# Minibinder edits across the helix and sheet of a ribonuclease P protein

The surface this binder covers is made of a short helix, the face of the β-sheet beside it, and the loops at their edges. Aromatic and aliphatic side chains lie in the middle, with arginines and lysines around the rim. It belongs to the protein component of ribonuclease P from a Gammaproteobacteria bacterium, part of the enzyme that trims the 5′ ends of precursor tRNAs.

Target sequence: MQQQAATSGFPRTSRLLQAKDYRAVFSNARHKASCRFFLVLAIPDESGAARLGLVVSRKNVPGAVQRNRLKRLIRENFRRRQTQLCGASLVVLARKGAHRHPNSALNGKLNKLLDDLLGKMRSTGAAECGTASRESP

Starting binder, 72 residues: QDLRLFRAGGRVIIIFRDLDGKIWVLSMSSSEEELYDVLAELMELEESGKLSDKQYKRFVEAAFDAWERMRQ

This is the structural model for those sequences.
């Protein structure tokens, strides 16, 4: 079973690791998108990688089990789009009450939100990962 | 003046007035978790139209500056 898949699919190179990384996104957000359950901020990432920071606050989501569930859900959606998100540092915030909805609703809204963000990034010339557009033989 | 920050007892206290005139009081320790909780609140206020984009950015920078000074 893939207990490790979500963890191994979210390495340190794909994370905002320090407060200064979050500061860059919160202060300089070039692209914003929102839905009922989530807010997303994005800026260019000079490393060329796709990197994700999560904000699932105790105020918005009081229970630790639910916070972990939301974090896992967000990481999986990011991982599935990671190639398309290259060149961006993102912060995803879980909004109040998101934890009270089933995964299917959360995934649906998050998928649409990330697609909207990608559309905004493409219109400003943000690039996919520099060495690899998706390439299949 | 719509924003004031000061330190008290190992915390940064953040007081500001939103566009509706409501006074907010937030606080944070030197932990990253509490900083991000403050930032999340500011982001929600801007999203709901209770802070302008310029207020939001100024308040975020002030919160980070105060948080970093507290950690020195």
């Amino acid at each position: 079973m893939q207990q490790q898949a979500a963890t191994s699919g979210f390495p340190r190179t794909s994370r905002l690791l320090q407060a200064k990384d979050y500061r860059a996104v919160f202060s300089n957000a070039r692209h914003k998108a929102s839905c009922r359950f989530f807010l997303v901020l994005a800026i260019p990432d000079e490393s060329g990688a796709a990197r994700l920071g999560l904000v699932v606050s105790r105020k918005n989501v009081p229970g630790a089990v639910q916070r972990n569930r939301l974090k896992r859900l967000i990481r999986e959606n990011f991982r599935r789009r990671q190639t398309q998100l290259c060149g961006a540092s993102l912060v995803v915030l879980a909004r109040k009450g998101a934890h009270r909805h089933p995964n299917s609703a959360l995934n649906g809204k998050l998928n649409k939100l990330l697609d909207d963000l990608l559309g905004k990034m493409r219109s400003t010339g943000a690039a996919e990962c520099g060495t690899a557009s998706r390439e299949s033989p | 003046q719509d924003l004031r920050l000061f330190r008290a007892g190992g915390r940064v206290i953040i007081i500001f007035r939103d566009l509706d005139g409501k006074i907010w009081v937030l606080s944070m320790s030197s932990s990253e978790e509490e900083l991000y909780d403050v930032l999340a609140e500011l982001m929600e206020l801007e999203e709901s139209g209770k802070l302008s984009d310029k207020q939001y950015k100024r308040f975020v920078e002030a919160a980070f500056d105060a948080w970093e000074r507290m950690r020195q």

All structures and effects on binding described here come from computation, and none has been measured.

The binder meets the target with two helices. The first runs across the sheet, over the target's Leu39, Leu41, Val55 and Leu93, and brings acidic side chains up to its Lys32, Arg58, Lys59 and Arg95. The second lies along the target's helix, facing Ala19, Arg23, Phe26 and Ser27. Each trial edits the template, meaning the best design so far, and is compared with it. Edits always refer to binder positions.

## The ends of the first helix and the aromatic patch

Trial 1, E32D/E47N, leaves predicted binding about the same. The binder's Glu32 only grazes the target's Ala19, and the shorter aspartate has no lasting partner. At the other end of the helix, Asn47 still rests against the target's Leu39 but lacks the hydrogen bond that Glu47 makes to the target's Ser34. That bond appears to contribute little. Neither edit is kept.

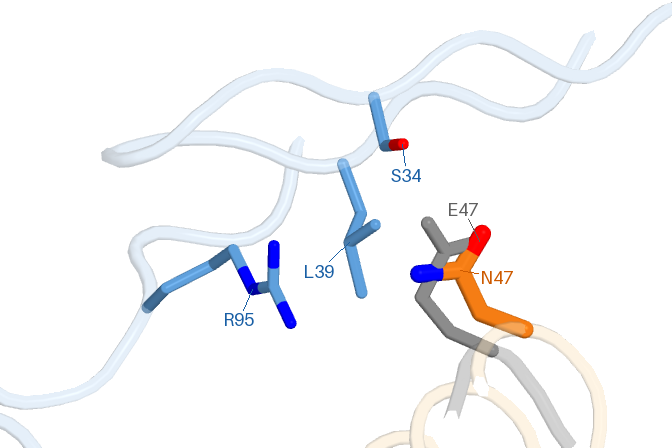
E47N near the target's Ser34, Leu39 and Arg95, with the old side chain in gray, the new one in orange and target residues in blue. These views use one predicted model apiece and draw its polar contacts as dashes; the text counts only contacts that most of the models share.

Trial 2 makes V60H, and the design is expected to be a much weaker binder. The binder's Val60, on the second helix, sits against the target's Phe26 and Ser27. Histidine touches both and adds a hydrogen bond to the serine, so the contacts alone do not explain the loss. A plausible reading is that the spot suits a compact nonpolar group, and that one hydrogen bond cannot repay the cost of burying a larger, polar ring.

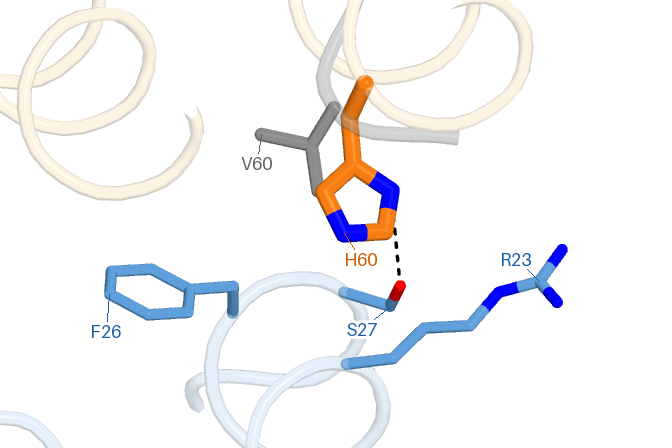
V60H beside the target's Arg23, Phe26 and Ser27.

With Y36H in trial 3, the design underperforms in silico. The binder's Tyr36 lies between the target's Tyr22 and Val55, where helix meets sheet, and histidine reaches the same residues. Since the partners are unchanged, the difference probably lies in the side chain itself, with imidazole offering this hydrophobic patch a more polar surface than tyrosine does.

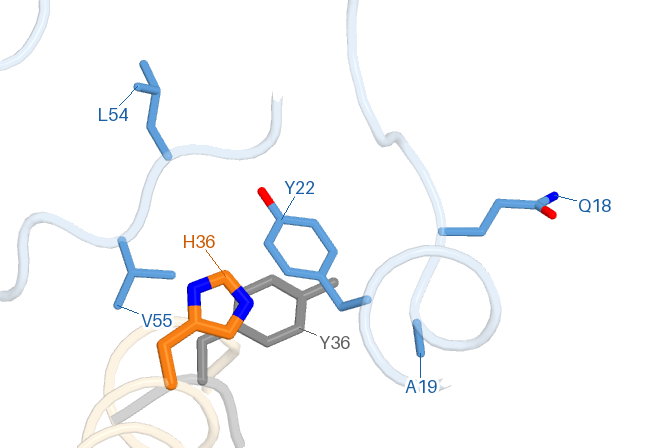
Y36H among the target's Ala19, Tyr22 and Val55.

## The sheet face and the target's helix

Trial 4 combines A40V/E61A, and predicted binding is weaker. Valine at binder position 40 touches the target's Leu93 just as alanine does, while the binder's Glu44 loses contact with the target's Leu39. On the second helix, Ala61 gives up the glutamate's salt bridge to the target's Arg23 and its hydrogen bond to Ser27. Those polar losses are the more obvious explanation, though the edits are not tested separately.

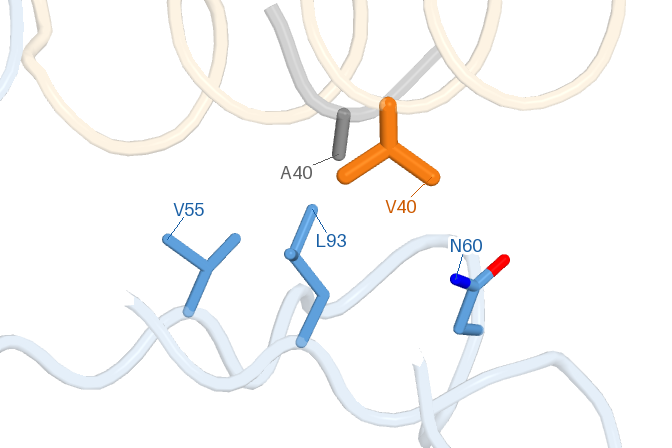
A40V facing the target's Val55, Asn60 and Leu93.

The E32A/Y56L design of trial 5 is expected to be a weaker binder. Little changes at binder position 32, which loses only its marginal touch on the target's Ala19. The binder's Tyr56, however, hydrogen-bonds to the backbone of the target's Phe26, and leucine makes no consistent contact in its place. The shorter side chain may simply fail to span the gap, although a share for E32A cannot be excluded.

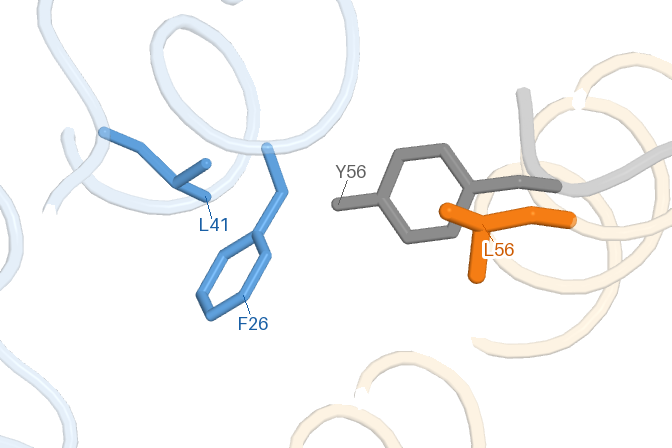
Y56L near the target's Phe26 and Leu41.

Trial 6 tests E47Q alone, with no appreciable change in predicted binding. The glutamine leans against the target's Lys32, leaving behind the glutamate's contacts with the target's Ser34 and Leu39. Together with the asparagine in trial 1, this suggests that neither the charge at binder position 47 nor its hydrogen bond is essential.

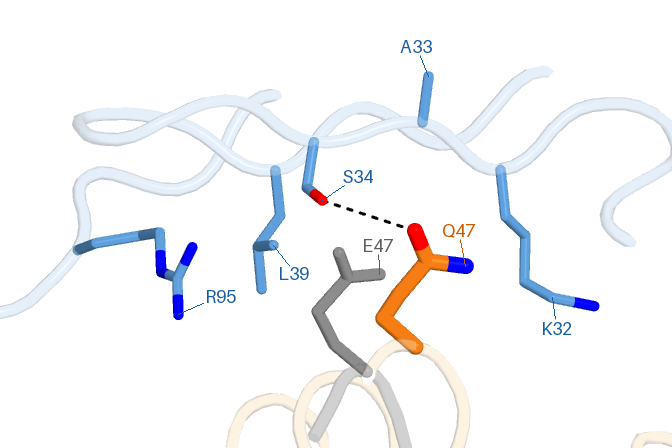
E47Q among the target's Lys32, Ser34, Leu39 and Arg95.

In trial 7, F64D makes predicted binding much weaker. The binder's Phe64 covers the target's Ala19 and Arg23. Aspartate forms a salt bridge with that arginine but no longer reaches Ala19. Its neighbours suffer too: the binder's Glu61 loses its own bridge to Arg23, and Val60 comes away from the target's Phe26. With the binder's Glu61, Asp65 and Glu68 already around the arginine, another carboxylate probably competes with them while removing a broad nonpolar cover.

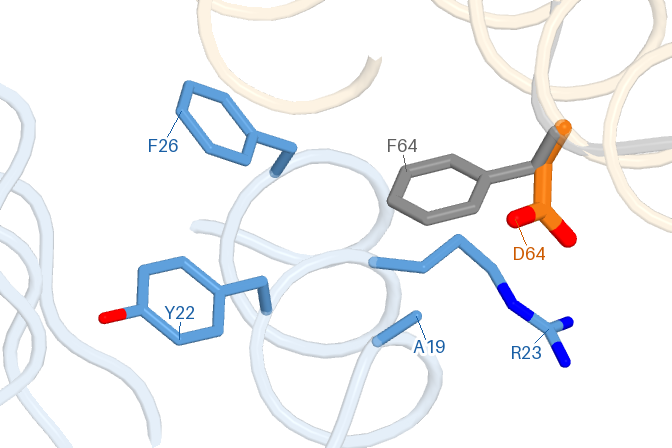
F64D against the target's Ala19, Tyr22, Arg23 and Phe26.

Trial 8, A40Y/W67V, performs about as well as the template in silico. Where the binder's Ala40 touches only the target's Leu93, tyrosine also reaches its Leu39, Asn60 and Arg95 and hydrogen-bonds to the backbone of Lys96. Meanwhile, Val67 loses the contact that the binder's tryptophan makes with the target's Ala19. A gain may be cancelling a loss, or both may be minor. Either way, position 40 can accommodate a large ring in this design.

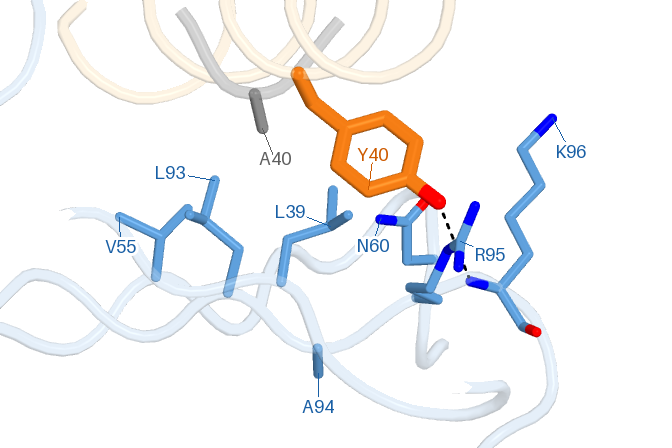
A40Y with the target's Leu39, Asn60, Leu93, Arg95 and Lys96.

Predicted binding also holds steady with Y56F/E68Q in trial 9. The binder's Phe56 has no hydroxyl to offer the backbone of the target's Phe26, but its ring lies against that residue and the target's Leu41. The binder's Gln68 turns a salt bridge with the target's Arg23 into a hydrogen bond. Set beside the leucine of trial 5, this suggests that an aromatic ring matters more at position 56 than the hydroxyl does. The starting design remains the template.

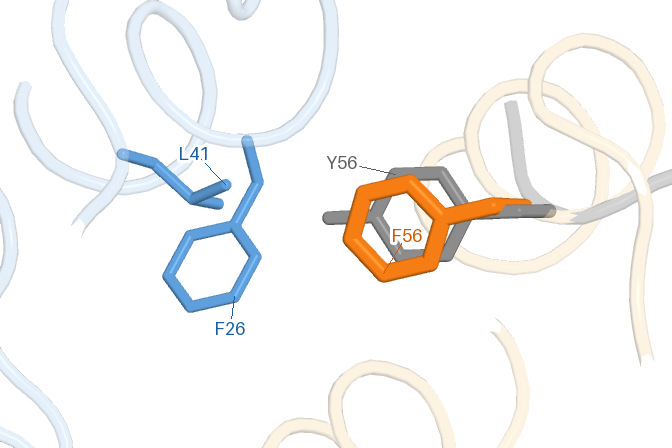
Y56F beside the target's Phe26 and Leu41.

## Along the first helix to the target's Lys32

Trial 10 introduces L35E and underperforms by a wide margin in silico. Neither leucine nor glutamate at this binder position has a steady contact with the target, and the small shifts elsewhere do not account for the drop. The leucine may help hold the binder's own helices together. A charge there, in an already acidic stretch, could disturb the fold that presents the interface.

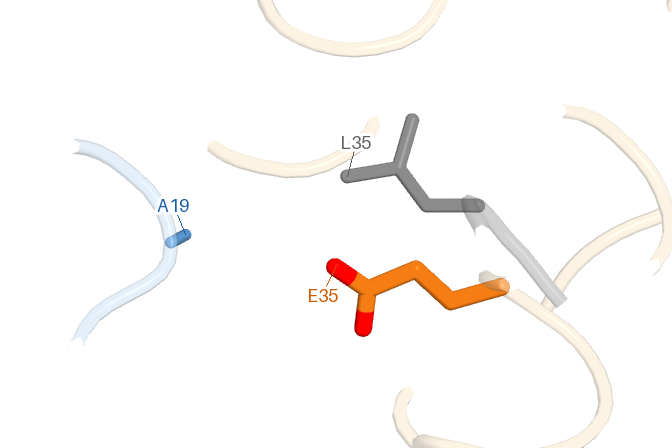
L35E with the target's Ala19.

Trial 11 pairs E46Y/E47V, and the design is expected to be a stronger binder. The binder's Glu46 forms a salt bridge with the target's Lys32, whereas tyrosine lies against that lysine. Val47 drops the hydrogen bond to the target's Ser34 and touches both its Lys32 and Leu39. Nearby, the binder's Met43 gains contact with the target's Val40 and Leu93, and Lys57 hydrogen-bonds to its Asn28, though the binder's Tyr36 slips off the target's Val55.

Lysine carries a long hydrocarbon stem beneath its charge, and covering that stem and the adjacent leucine may be worth more than exposed polar bonds that compete with water. The credit belongs to the pair, and both edits enter the template.

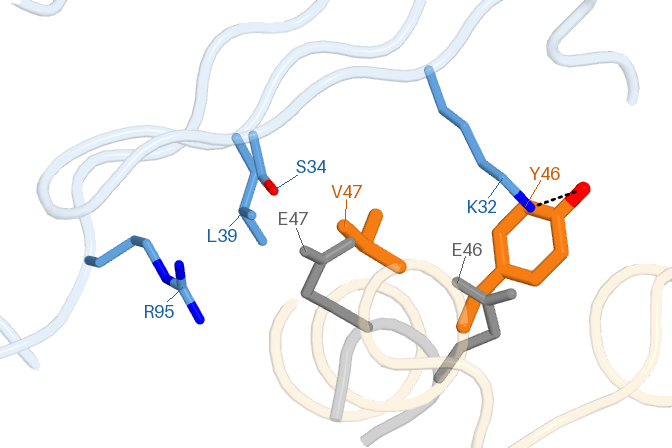
E46Y/E47V around the target's Lys32, Ser34, Leu39 and Arg95.

## The basic rim and its neighbours

For E44D/E61L in trial 12, predicted binding is much weaker than that of the new template. The binder's Asp44 retains the glutamate's salt bridge to the target's Arg95 and its contact with Leu39. Leu61 still touches the target's Ser27 but can neither hydrogen-bond to it nor pair with Arg23, and the binder's Lys57 loses its bond to the target's Asn28. As in trial 4, a decline accompanies the removal of Glu61. That points toward this glutamate, though shortening the acid at position 44 may also cost something.

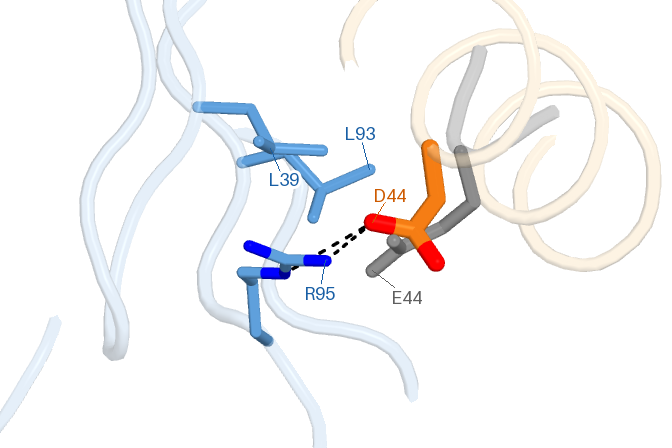
E44D near the target's Leu39, Leu93 and Arg95.

Trial 13, K57H/F64E, is expected to give a far weaker binder. Histidine at binder position 57 keeps the lysine's hydrogen bond to the backbone of the target's Ser27, but trades the bond to Asn28 for simple contact with Asn28 and Ala29. Glu64 stays against the target's Arg23 and hydrogen-bonds to Ser27, while the binder's Glu61 loses its bonds to both. The resemblance to trial 7 suggests that an acid at position 64 displaces Glu61 and poorly replaces the ring, although K57H may contribute.

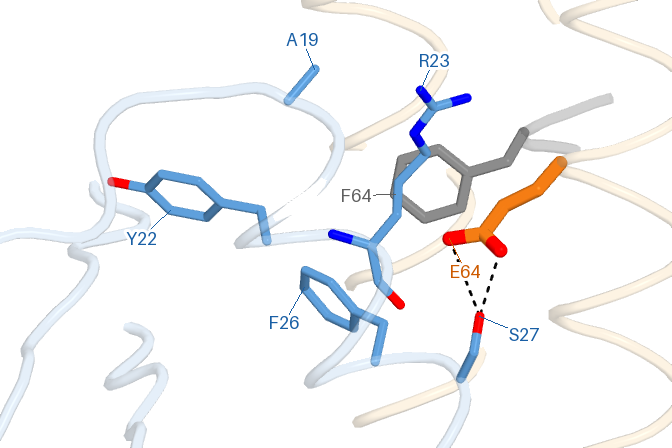
F64E facing the target's Tyr22, Arg23, Phe26 and Ser27.

Trial 14 makes A40N, and predicted binding is essentially unchanged. In this template the binder's Ala40 only brushes the target's Leu93. Asparagine sits more fully against it and hydrogen-bonds to the target's Asn60. The added contacts bring no evident benefit, perhaps because the amide must give up water to make them, and alanine stays.

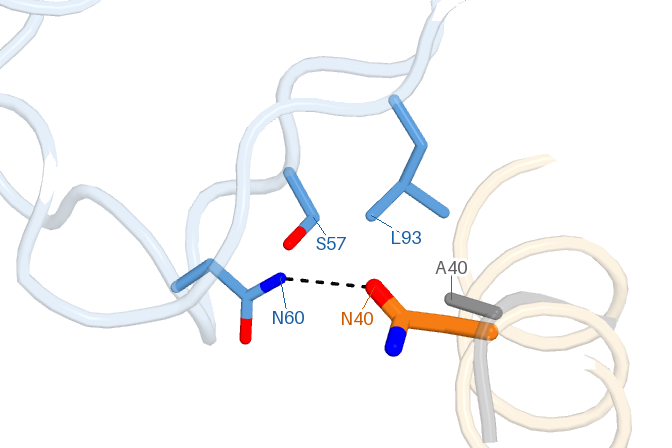
A40N between the target's Ser57, Asn60 and Leu93.

With E33W/L39I, trial 15 underperforms badly in silico. Tryptophan at binder position 33 lies against the target's Arg58 and Arg67 but cannot replace the glutamate's salt bridge to Arg58. Isoleucine at binder position 39 keeps the leucine's contact with the target's Phe26, while the binder's Met43 loses touch with the target's Val40. The missing charge pair could be responsible, as could a β-branched side chain fitting awkwardly in the helix. The trial cannot separate the two.

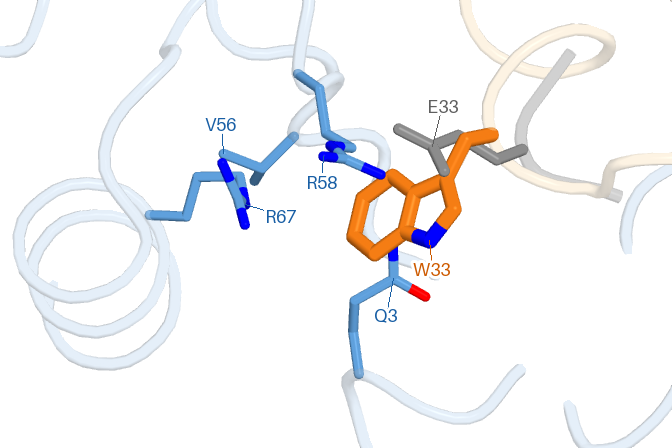
E33W near the target's Val56, Arg58 and Arg67.

## The middle of the first helix

Trial 16 makes L39A alone, and the design outperforms the template in silico. Alanine still touches the target's Phe26, so the main changes are elsewhere. The binder's Tyr36 gains contact with the target's Ala19 and a hydrogen bond to its backbone, and Asp37 meets the target's Ser57. In exchange, the binder's Met43 leaves the target's Val40 and Leu93, and Glu33 no longer lies as closely against its Arg58. A smaller side chain may let the helix settle more comfortably over Phe26, a reading compatible with the isoleucine result. L39A is carried forward.

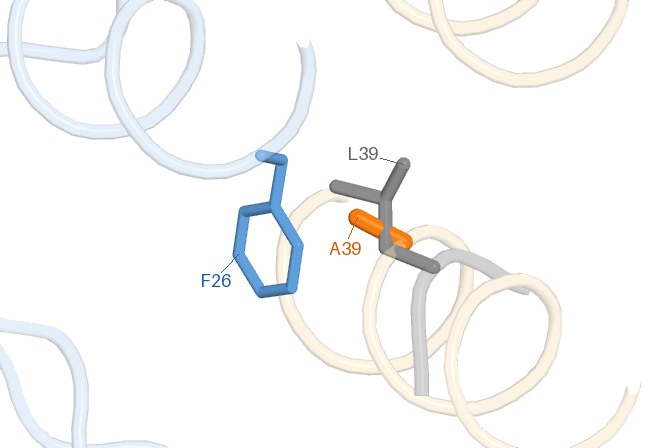
L39A opposite the target's Phe26.

Y36L/A40G, in trial 17, produces no clear shift in predicted binding. The binder's Leu36 keeps contact with the target's Tyr22 but loses the tyrosine's hold on Ala19 and Val55, and Gly40 only skims the target's Phe26, Val55 and Leu93. Other contacts may compensate: the binder's Glu32 hydrogen-bonds to the backbone of Ala19, and Met43 shifts from the target's Lys32 back to Val40 and Leu93. Given the histidine in trial 3, position 36 may need hydrophobic character more than tyrosine specifically, though the backgrounds differ. Neither edit is retained.

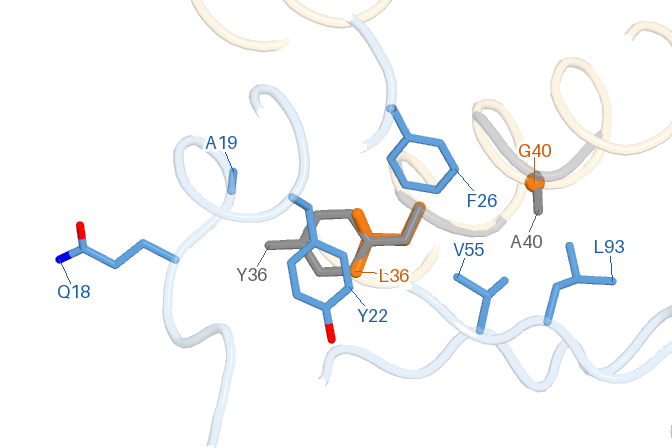
Y36L/A40G over the target's Ala19, Tyr22, Phe26, Val55 and Leu93.

Trial 18, E41Q, is expected to bind about as well as the template. The binder's Glu41 forms a salt bridge with the target's Lys59, which glutamine hardly reaches. This pairing with a loop residue is probably exposed to water and worth little. The glutamate stays.

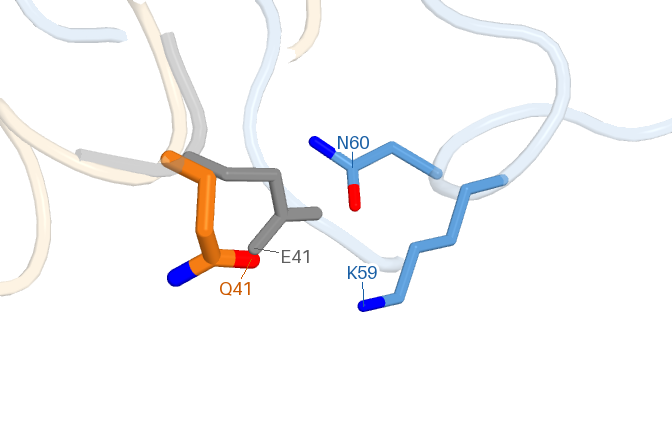
E41Q beside the target's Lys59 and Asn60.

## What this surface asks of a binder

The best design is that of trial 16, which carries L39A/E46Y/E47V. It is expected to be a stronger binder than the starting design, and its interface is modelled with confidence.

Final sequence: QDLRLFRAGGRVIIIFRDLDGKIWVLSMSSSEEELYDVAAELMELYVSGKLSDKQYKRFVEAAFDAWERMRQ

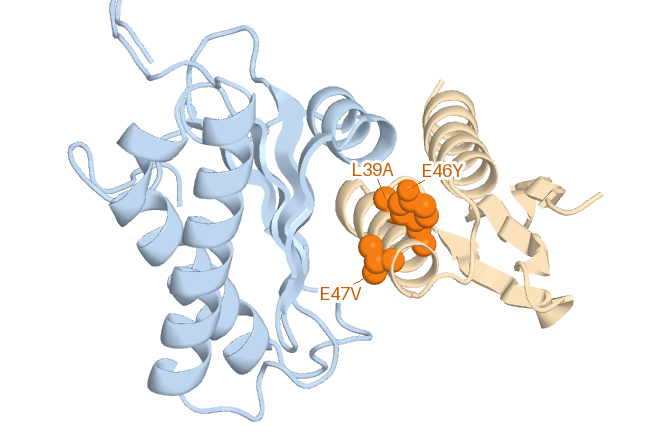
The whole final complex, with the target in pale blue, the binder in pale orange and the side chains that differ from the start as orange spheres.

The predictions favor a close, nonpolar fit around the target's Tyr22 and Phe26. On the binder, that means a hydrophobic side chain such as tyrosine at 36, a small alanine at 39, a compact valine at 60 and phenylalanine at 64, probably with an aromatic ring at 56. Over the sheet, the binder's Met43 meets the target's Phe26, Lys32 and Leu41, and the pair Tyr46 and Val47 is preferred to glutamates for covering the target's Lys32 and Leu39.

Among the polar contacts, the binder's Glu61, bonded to the target's Arg23 and Ser27, looks most worth preserving, although it is only ever changed alongside another position. Charge appears dispensable at binder positions 41 and 47, and probably at 68. Position 40 accepts varied side chains without a predicted gain.

The predictions argue against histidine at binder positions 36 and 60, acids at 64, and a negative charge at 35, even though that residue has no steady contact with the target. Basic as the rim is, they favor keeping the centre of the binder's face nonpolar over adding more acids to it.